# Minibinder variants against Mucoromycotina dihydrofolate reductase

A loop arginine stood out in the binding site on Mucoromycotina dihydrofolate reductase, where it formed salt bridges with an acidic stripe on the first helix of a 63-residue minibinder. The binder's third helix lay along a largely nonpolar surface nearby. All structures and binding outcomes here came from computation, and none from experiment.

Target sequence: MKPYTLIVAATKTYGIGINGGLPWRLPKDMAFFKHVTTLIPKTSPQHLQNVVIMGRVTWESIPAKFRPLEGRFNIVISRNLDYDLQGAPNTILVDSLEKAVALVDPERHGRVFVIGGAHMYQLAMAETHCSHILLTSIDSDVECDTFFPAINDTDFRVATHQELEAYVEQVVPQGVQLHKDIGYEFLLYIRQ

Starting binder: GESFDELVERLLDKAEADMLAEMEAAKEAGDTEKYEELLRAYMSGHIMNIAIYDAILNELKRQ

This is the structural model for those sequences.
């Protein structure tokens, strides 16, 4: 059973989107996402490539010239198996999260990340395969219309900062960070 | 000069402006499917910015 990690930036009320876009752009979070989703742990064979799983709407949210996410195996989930990936390299279409996980090959693939959207997060968090959640918690009162599912503290515990740094194998700023008046914090949740 | 962080922010601003211009062009052409696709990308915001940032860093690294 191959575990996966959800990676998300969300408000303290789990908002992940609003009509007309999000009011924040967090360069250190963008760098964090790239680092974490490309990292092959020192204890793993270095030829492995990580996997990113996303719903079709999230795939379409990435402009065509910036997708697929380079250096990672991209899996797009759509109920329409005739959906055209437009020749995107290193990308495959499947019709379920179960089939996406079944494509993960331990001889070729490292860590597996679910990167959105809201429906995909909901399906993915419900499964015991979801071992970790990397949450960038954003201190904003902005009203959202799309949400990450609430993290149940009976199913997940907040990792220590040392556990977070060990998981991502780099120094991570501890506590609330500021970018242009927007507070945010890097957190790791571990299934218990 | 311009710091690395300022360069990245400027390139992100340009990519966003190009997206908005493309949306306007699709709207004026009556290409509803393209407009709605671009609007969904714009409204998702964060993942779009992540993907653009990723591409910028990969290109700068190649230089």
């Amino acid at each position: 059973m191959k575990p996966y990690t959800l990676i998300v930036a969300a408000t303290k009320t789990y908002g992940i989107g609003i009509n007309g876009g999000l009011p924040w752009r967090l360069p250190k979070d963008m760098a964090f996402f790239k680092h974490v989703t490309t990292l092959i742990p020192k204890t793993s064979p270095q030829h492995l490539q990580n996997v990113v799983i996303m719903g079709r709407v999230t795939w379409e949210s990435i402009p065509a010239k910036f997708r697929p996410l380079e250096g990672r195996f991209n899996i797009v989930i759509s109920r329409n198996l005739d959906y055209d990936l437009q020749g995107a390299p290193n990308t495959i279409l499947v019709d379920s999260l179960e089939k996406a996980v079944a494509l993960v090959d331990p001889e070729r693939h490292g860590r597996v990340f679910v990167i959105g959207g809201a429906h995909m997060y909901q399906l993915a968090m419900a499964e015991t395969h979801c071992s970790h959640i990397l949450l960038t918690s954003i201190d904003s009162d902005v009203e959202c219309d799309t949400f990450f599912p609430a993290i149940n503290d009976t199913d997940f515990r907040v990792a220590t900062h040392q556990e977070l740094e060990a998981y991502v194998e780099q120094v991570v700023p501890q506590g609330v960070q500021l970018h242009k008046d927007i507070g945010y914090e890097f957190l790791l949740y571990i299934r218990q | 000069g311009e710091s690395f962080d300022e360069l990245v922010e400027r390139l992100l601003d340009k990519a966003e402006a190009d997206m908005l211009a493309e949306m306007e062009a699709a709207k004026e052409a009556g290409d509803t499917e393209k407009y709605e696709e671009l609007l969904r990308a714009y409204m998702s915001g964060h993942i779009m910015n992540i993907a653009i940032y990723d591409a910028i860093l990969n290109e700068l690294k190649r230089q």

Each design was built on and compared with the baseline, the best binder up to that point. All substitutions were made in the binder.

## Design 1: E9G and A41P

E9G with A41P roughly matched the starting binder in silico, leaving the baseline unchanged. Glycine gave up a salt bridge to target Arg25, while proline in helix 2 rested against target Ser61, Ile62 and Pro63. A loss and a gain may have cancelled, but neither substitution was tested alone.

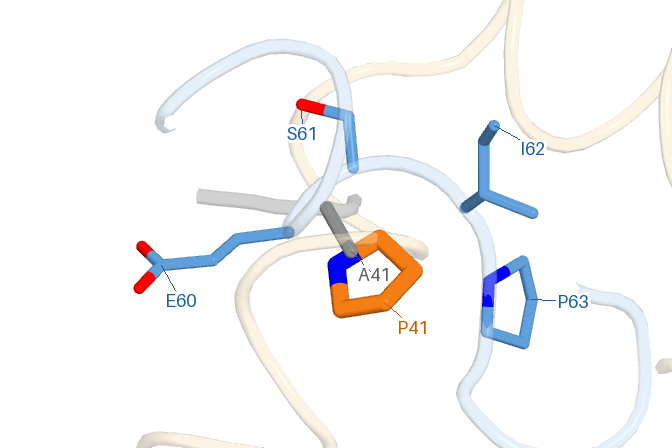
A41P beside target Glu60, Ser61, Ile62 and Pro63, with the old side chain gray, the new one orange and target residues blue. Each close-up shows one of several predicted models, with close polar atoms joined by dashes; only those that persist from model to model count as bonds in the text.

## Design 2: R62M

R62M underperformed in silico and was dropped. Near the end of helix 3, binder Arg62 had paired with target Glu70, whereas uncharged methionine found no lasting partner. Binder Asn58 also stopped packing against that glutamate, so the salt bridge may have helped hold this end of the helix in place.

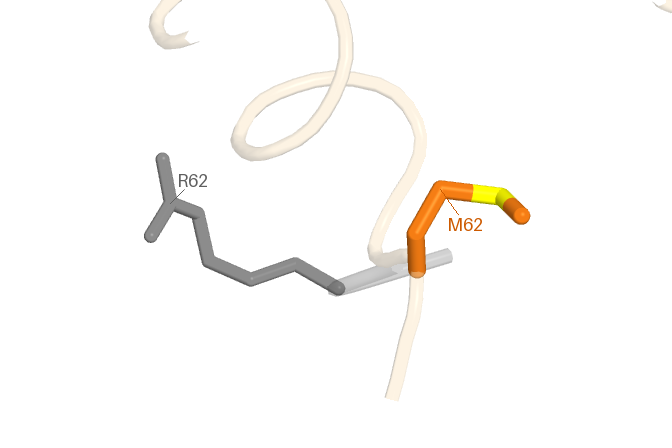
R62M, with the old binder overlaid on the new pose and no target residue near enough to draw.

## Design 3: N49Y

N49Y outperformed the baseline by a wide margin in silico and replaced it. The asparagine in helix 3 had touched target Met30, and tyrosine kept that contact while reaching target Arg25. Its ring probably offered a broad surface for both the methionine and the arginine's flat guanidinium group. Among the changes elsewhere, binder Glu22 gained a salt bridge to target Lys65, and binder His46 met target Trp24.

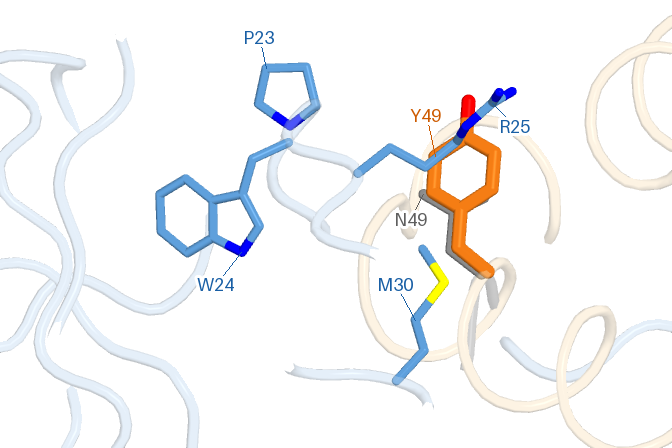
N49Y with target Pro23, Trp24, Arg25 and Met30.

## Design 4: Y53F

Y53F came out about level in silico and was not kept. Either ring at this helix 3 position lay against target Met30 and Ala31, suggesting that the tyrosine hydroxyl added little.

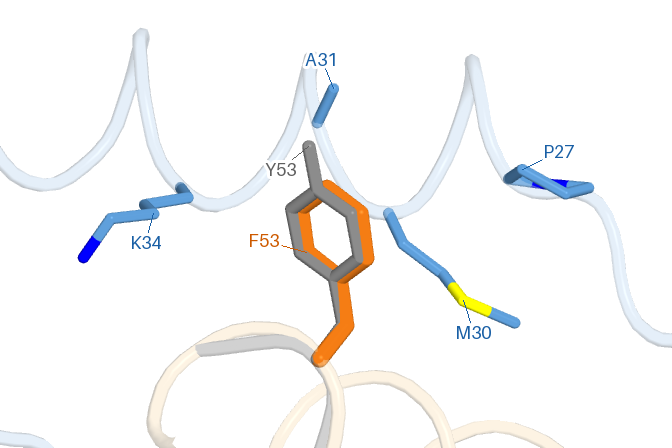
Y53F with target Pro27, Met30, Ala31 and Lys34.

## Design 5: I47M and L57I

Together, I47M and L57I outperformed the baseline in silico, and both were carried forward. Binder Ile47 had touched target Ser61 and Ile62, while methionine lay against target Thr58 and Ile62. Farther along helix 3, position 57 stayed against target Lys34. A flexible, unbranched methionine may have fitted its surroundings better, although the gain could not be assigned to either substitution alone.

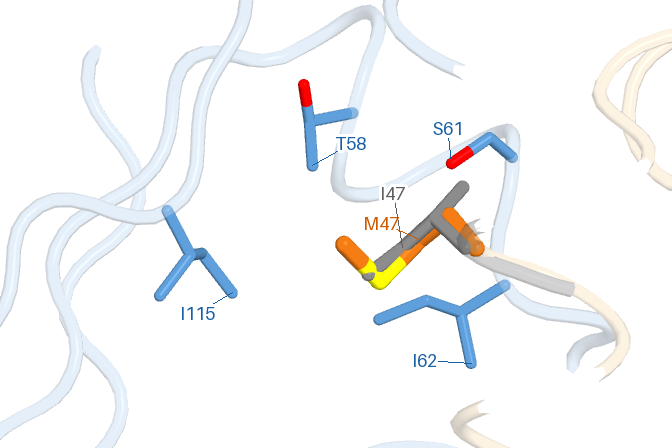
I47M with target Thr58, Ser61, Ile62 and Ile115.

## Design 6: H46Y and Y49N

The pairing of H46Y and Y49N underperformed in silico and was discarded. Tyrosine at binder position 46 still touched target Ala9 and hydrogen-bonded to target Asp29, but it lost the histidine's contacts with target Gly21 and Leu22, including a backbone hydrogen bond to the leucine. Binder Asn49 reached target Arg25 but not Met30. Undoing the substitution from design 3 could explain the decline, leaving the effect of H46Y uncertain.

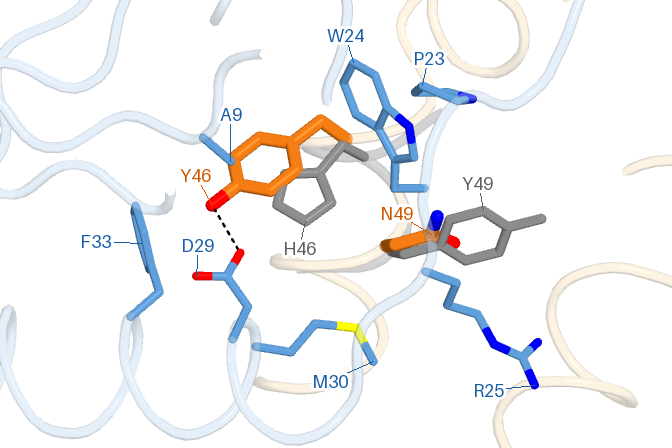
H46Y and Y49N among target residues including Ala9, Arg25, Asp29 and Met30.

## Design 7: S44G

S44G outperformed the baseline in silico and took its place. The serine in helix 2 had pressed against target Ser61 and hydrogen-bonded to its backbone, whereas glycine only grazed it. Meanwhile, binder Ala41 gained a backbone hydrogen bond with target Glu60. Removing the side chain probably let the two main chains fit together more closely, outweighing the lost bond.

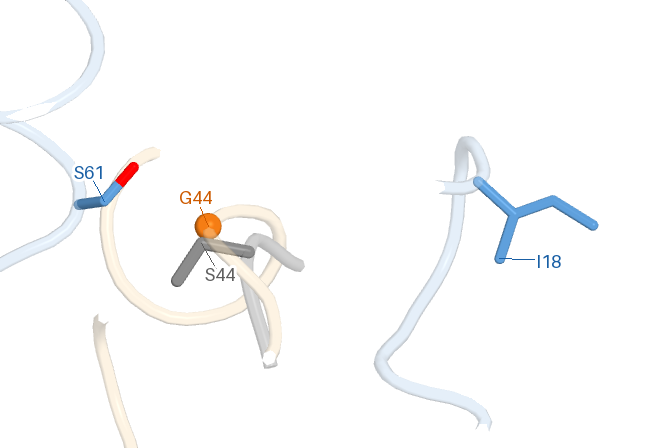
S44G with target Ile18 and Ser61.

## Design 8: E16D

E16D made little difference in silico, so the baseline stood. The shorter aspartate in helix 1 lost the salt bridge to target Arg25, and binder Leu12 also slipped off that arginine. Neighboring acidic residues on the helix may have made this bridge dispensable.

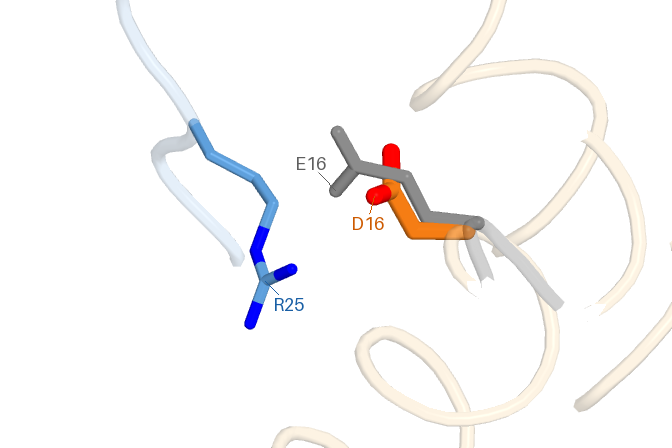
E16D with target Arg25.

## Design 9: A41L

A41L underperformed heavily in silico and was set aside. Leucine kept alanine's contact with target Pro63 and added target Ser61, but the backbone hydrogen bond to target Glu60 disappeared. Binder Met47 also parted from target Ser61, and binder Leu12 from target Arg25. The larger side chain may have wedged helix 2 away from the target.

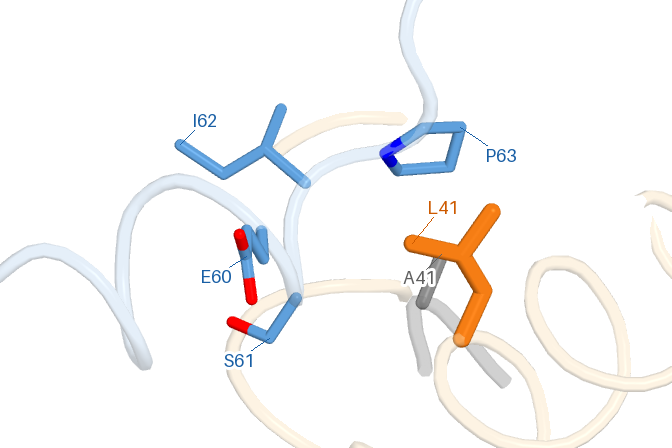
A41L with target Glu60, Ser61, Ile62 and Pro63.

## Design 10: Y49D

With Y49D, the binder underperformed in silico, and tyrosine stayed. Aspartate still touched target Met30 and replaced the ring's packing against target Arg25 with a salt bridge. As with asparagine, a small polar side chain seemed a poor substitute for an aromatic surface, even with a complementary charge.

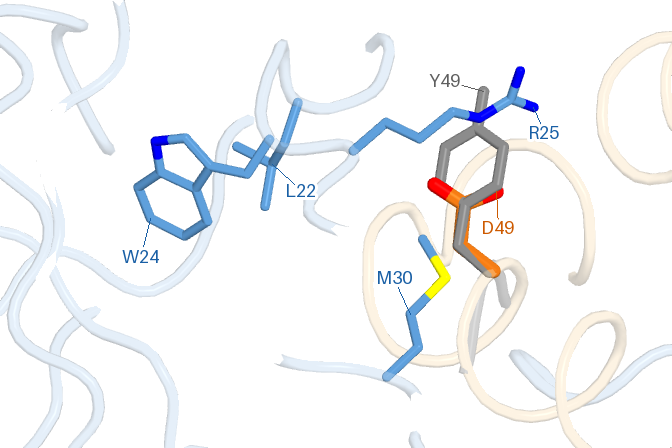
Y49D with target Leu22, Trp24, Arg25 and Met30.

## Design 11: D13Q

D13Q ran about even with the baseline in silico and was not adopted. Neutral glutamine in helix 1 only brushed target Arg25, where aspartate had formed a salt bridge. Other contacts shifted in both directions: binder Asp5 lost target Lys28, for example, while binder His46 gained target Arg25 and Leu26. These changes may have offset one another.

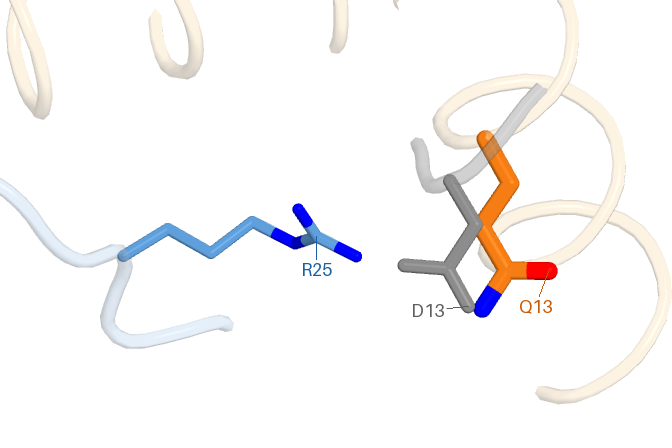
D13Q with target Arg25.

## Design 12: E9T and L12K

E9T combined with L12K underperformed in silico, and neither was kept. Threonine lost the glutamate's salt bridges to target Arg25 and Lys180 and its hydrogen bond to target His179. Leucine had nestled against target Arg25 and Met30, but lysine merely skimmed target Pro27 and Met30. Binder Asp5 and Asp13 lost their salt bridges too. A less acidic helix 1 probably suited this basic patch poorly, though the two effects were not separated.

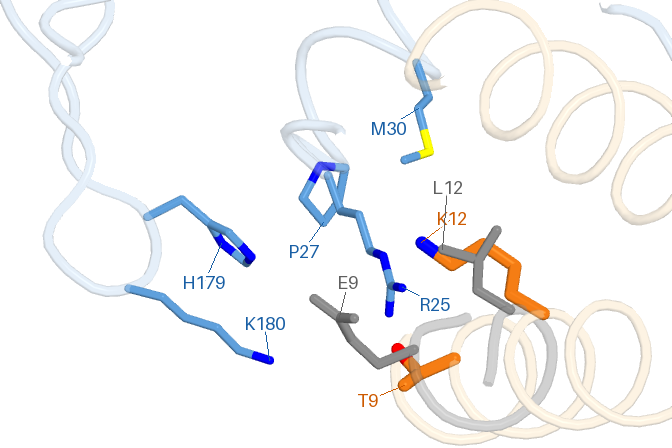
E9T and L12K with target Arg25, Pro27, Met30, His179 and Lys180.

## Design 13: H46F and M47F

The design carrying H46F and M47F underperformed in silico and went no further. Binder Phe46 touched target Ala9 and Leu22 but could not reproduce histidine's hydrogen bond to target Asp29. Binder Phe47 kept most of methionine's partners, yet both it and binder Ala51 lost target Ile62. The missing polar bond, the bulkier ring at position 47, or both could have been responsible.

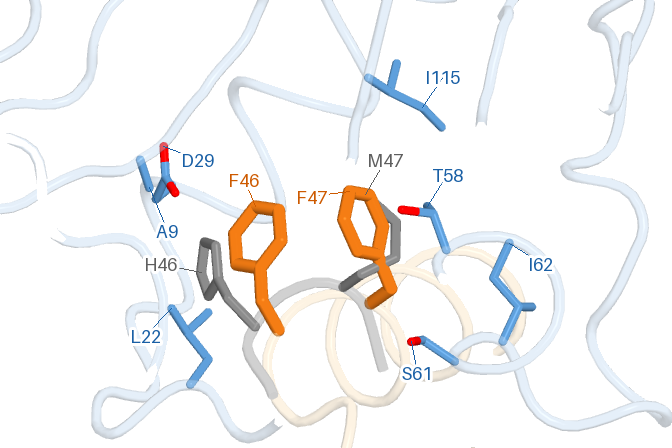
H46F and M47F among target residues including Leu22, Asp29, Ile62 and Ile115.

## Design 14: G44L

In silico, G44L underperformed by a large margin, so glycine remained. Leucine added packing against target Gly20 and Ser61, but binder Ala41 lost its backbone bond to target Glu60, and binder Met47 left target Thr58 and Ser61. Glycine, serine and leucine thus ranked from best to worst in order of increasing size, consistent with very little room here.

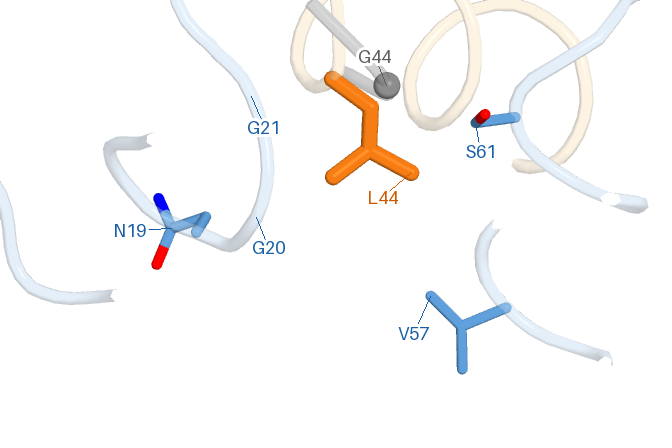
G44L with target Asn19, Gly20, Gly21, Val57 and Ser61.

## Design 15: G45M and I50F

G45M plus I50F underperformed in silico and was not retained. In the binder's loop, glycine had scarcely met target Leu22, whereas methionine spread across target Gly21, Leu22 and Pro23. Binder Phe50 added target Asp29 to isoleucine's partners, target Met30 and Phe33. However, binder His46 lost its hydrogen bond to that aspartate, and binder Met47 lost target Phe33. Bulk at either position may have displaced more useful contacts.

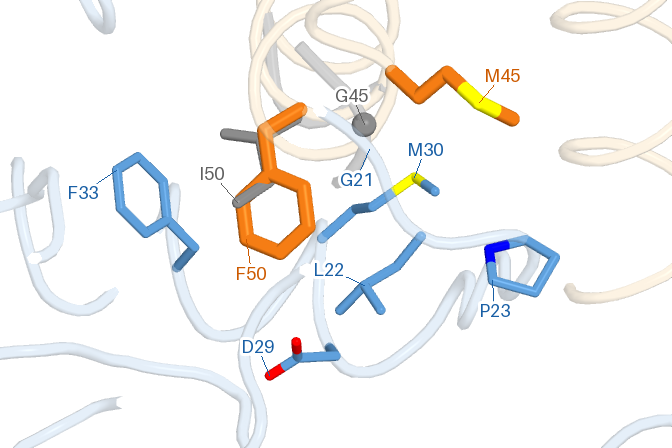
G45M and I50F with target Gly21, Leu22, Pro23, Asp29, Met30 and Phe33.

## Design 16: A41I

A41I underperformed in silico, leaving alanine in place. Like leucine, isoleucine lay against target Ser61 and Pro63 but lacked the backbone bond to target Glu60, and binder Met47 again lost target Ser61. Crowding seemed the likely cause. The more compact proline had been tolerated in design 1, though alongside E9G and on an earlier baseline.

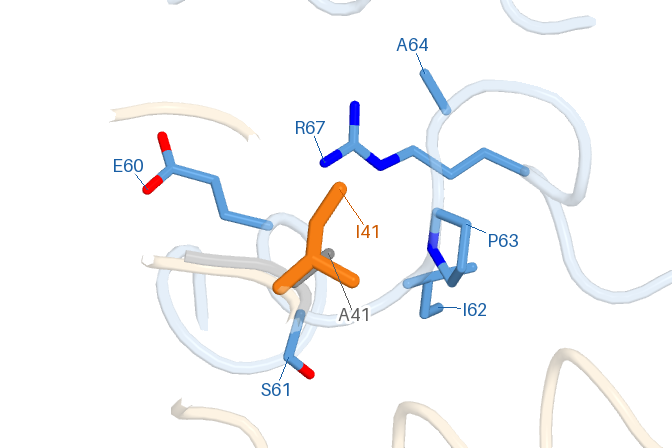
A41I with target Glu60 through Ala64 and Arg67.

## Design 17: M43S

M43S was roughly on a par with the baseline in silico and did not replace it. The methionine in helix 2 had leaned on target Asn19, while serine made only glancing contact with target Ile18 and Gly20. The lost packing apparently mattered little.

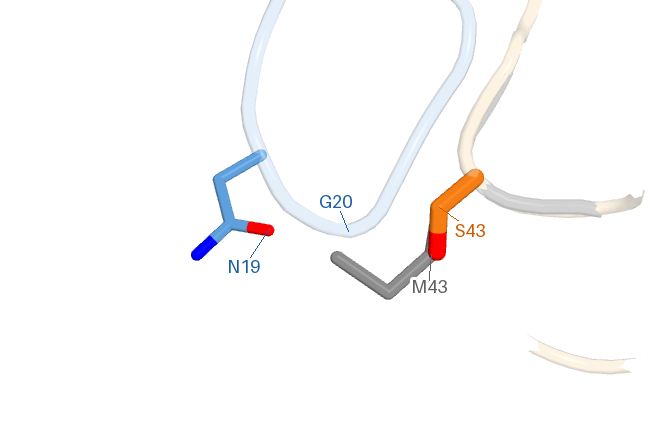
M43S with target Asn19 and Gly20.

## The final design

Design 7 was the best overall. It carried S44G, I47M, N49Y and L57I, far outperformed the starting binder in silico, and had a confidently predicted interface.

Final binder: GESFDELVERLLDKAEADMLAEMEAAKEAGDTEKYEELLRAYMGGHMMYIAIYDAIINELKRQ

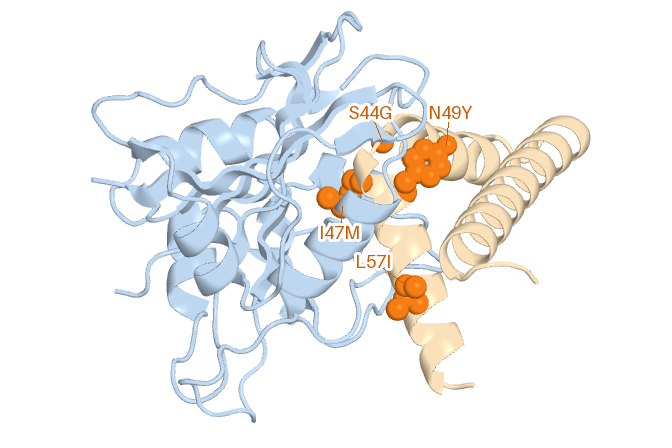
The final complex, with the target pale blue, the binder pale orange and side chains that differ from the start as orange spheres.

## What the target wanted from a binder

The predictions favored an interface centered on binder helix 3, most clearly with tyrosine at position 49 against target Arg25 and Met30. The best design also had a hydrogen-bonding histidine at 46 facing target Asp29, a flexible methionine at 47 among target Phe33, Ile62 and Ile115, and isoleucine at 50, although these preferences rested on paired substitutions. Either tyrosine or phenylalanine served at 53, and arginine was preferred at 62, opposite target Glu70. Binder Asp54 bridged target Lys34 and Arg72 but was never varied.

On helix 2, the predictions favored small residues, Ala41 and Gly44, beside target Glu60 and Ser61. On helix 1, they favored an acidic face with nonpolar Leu12 near target Arg25, while tolerating the loss of a salt bridge from either position 13 or 16. For predicted binding, the changes to avoid were bulky side chains at 41 or 44, small polar ones at 49, and removing binder Glu9 and Leu12 together.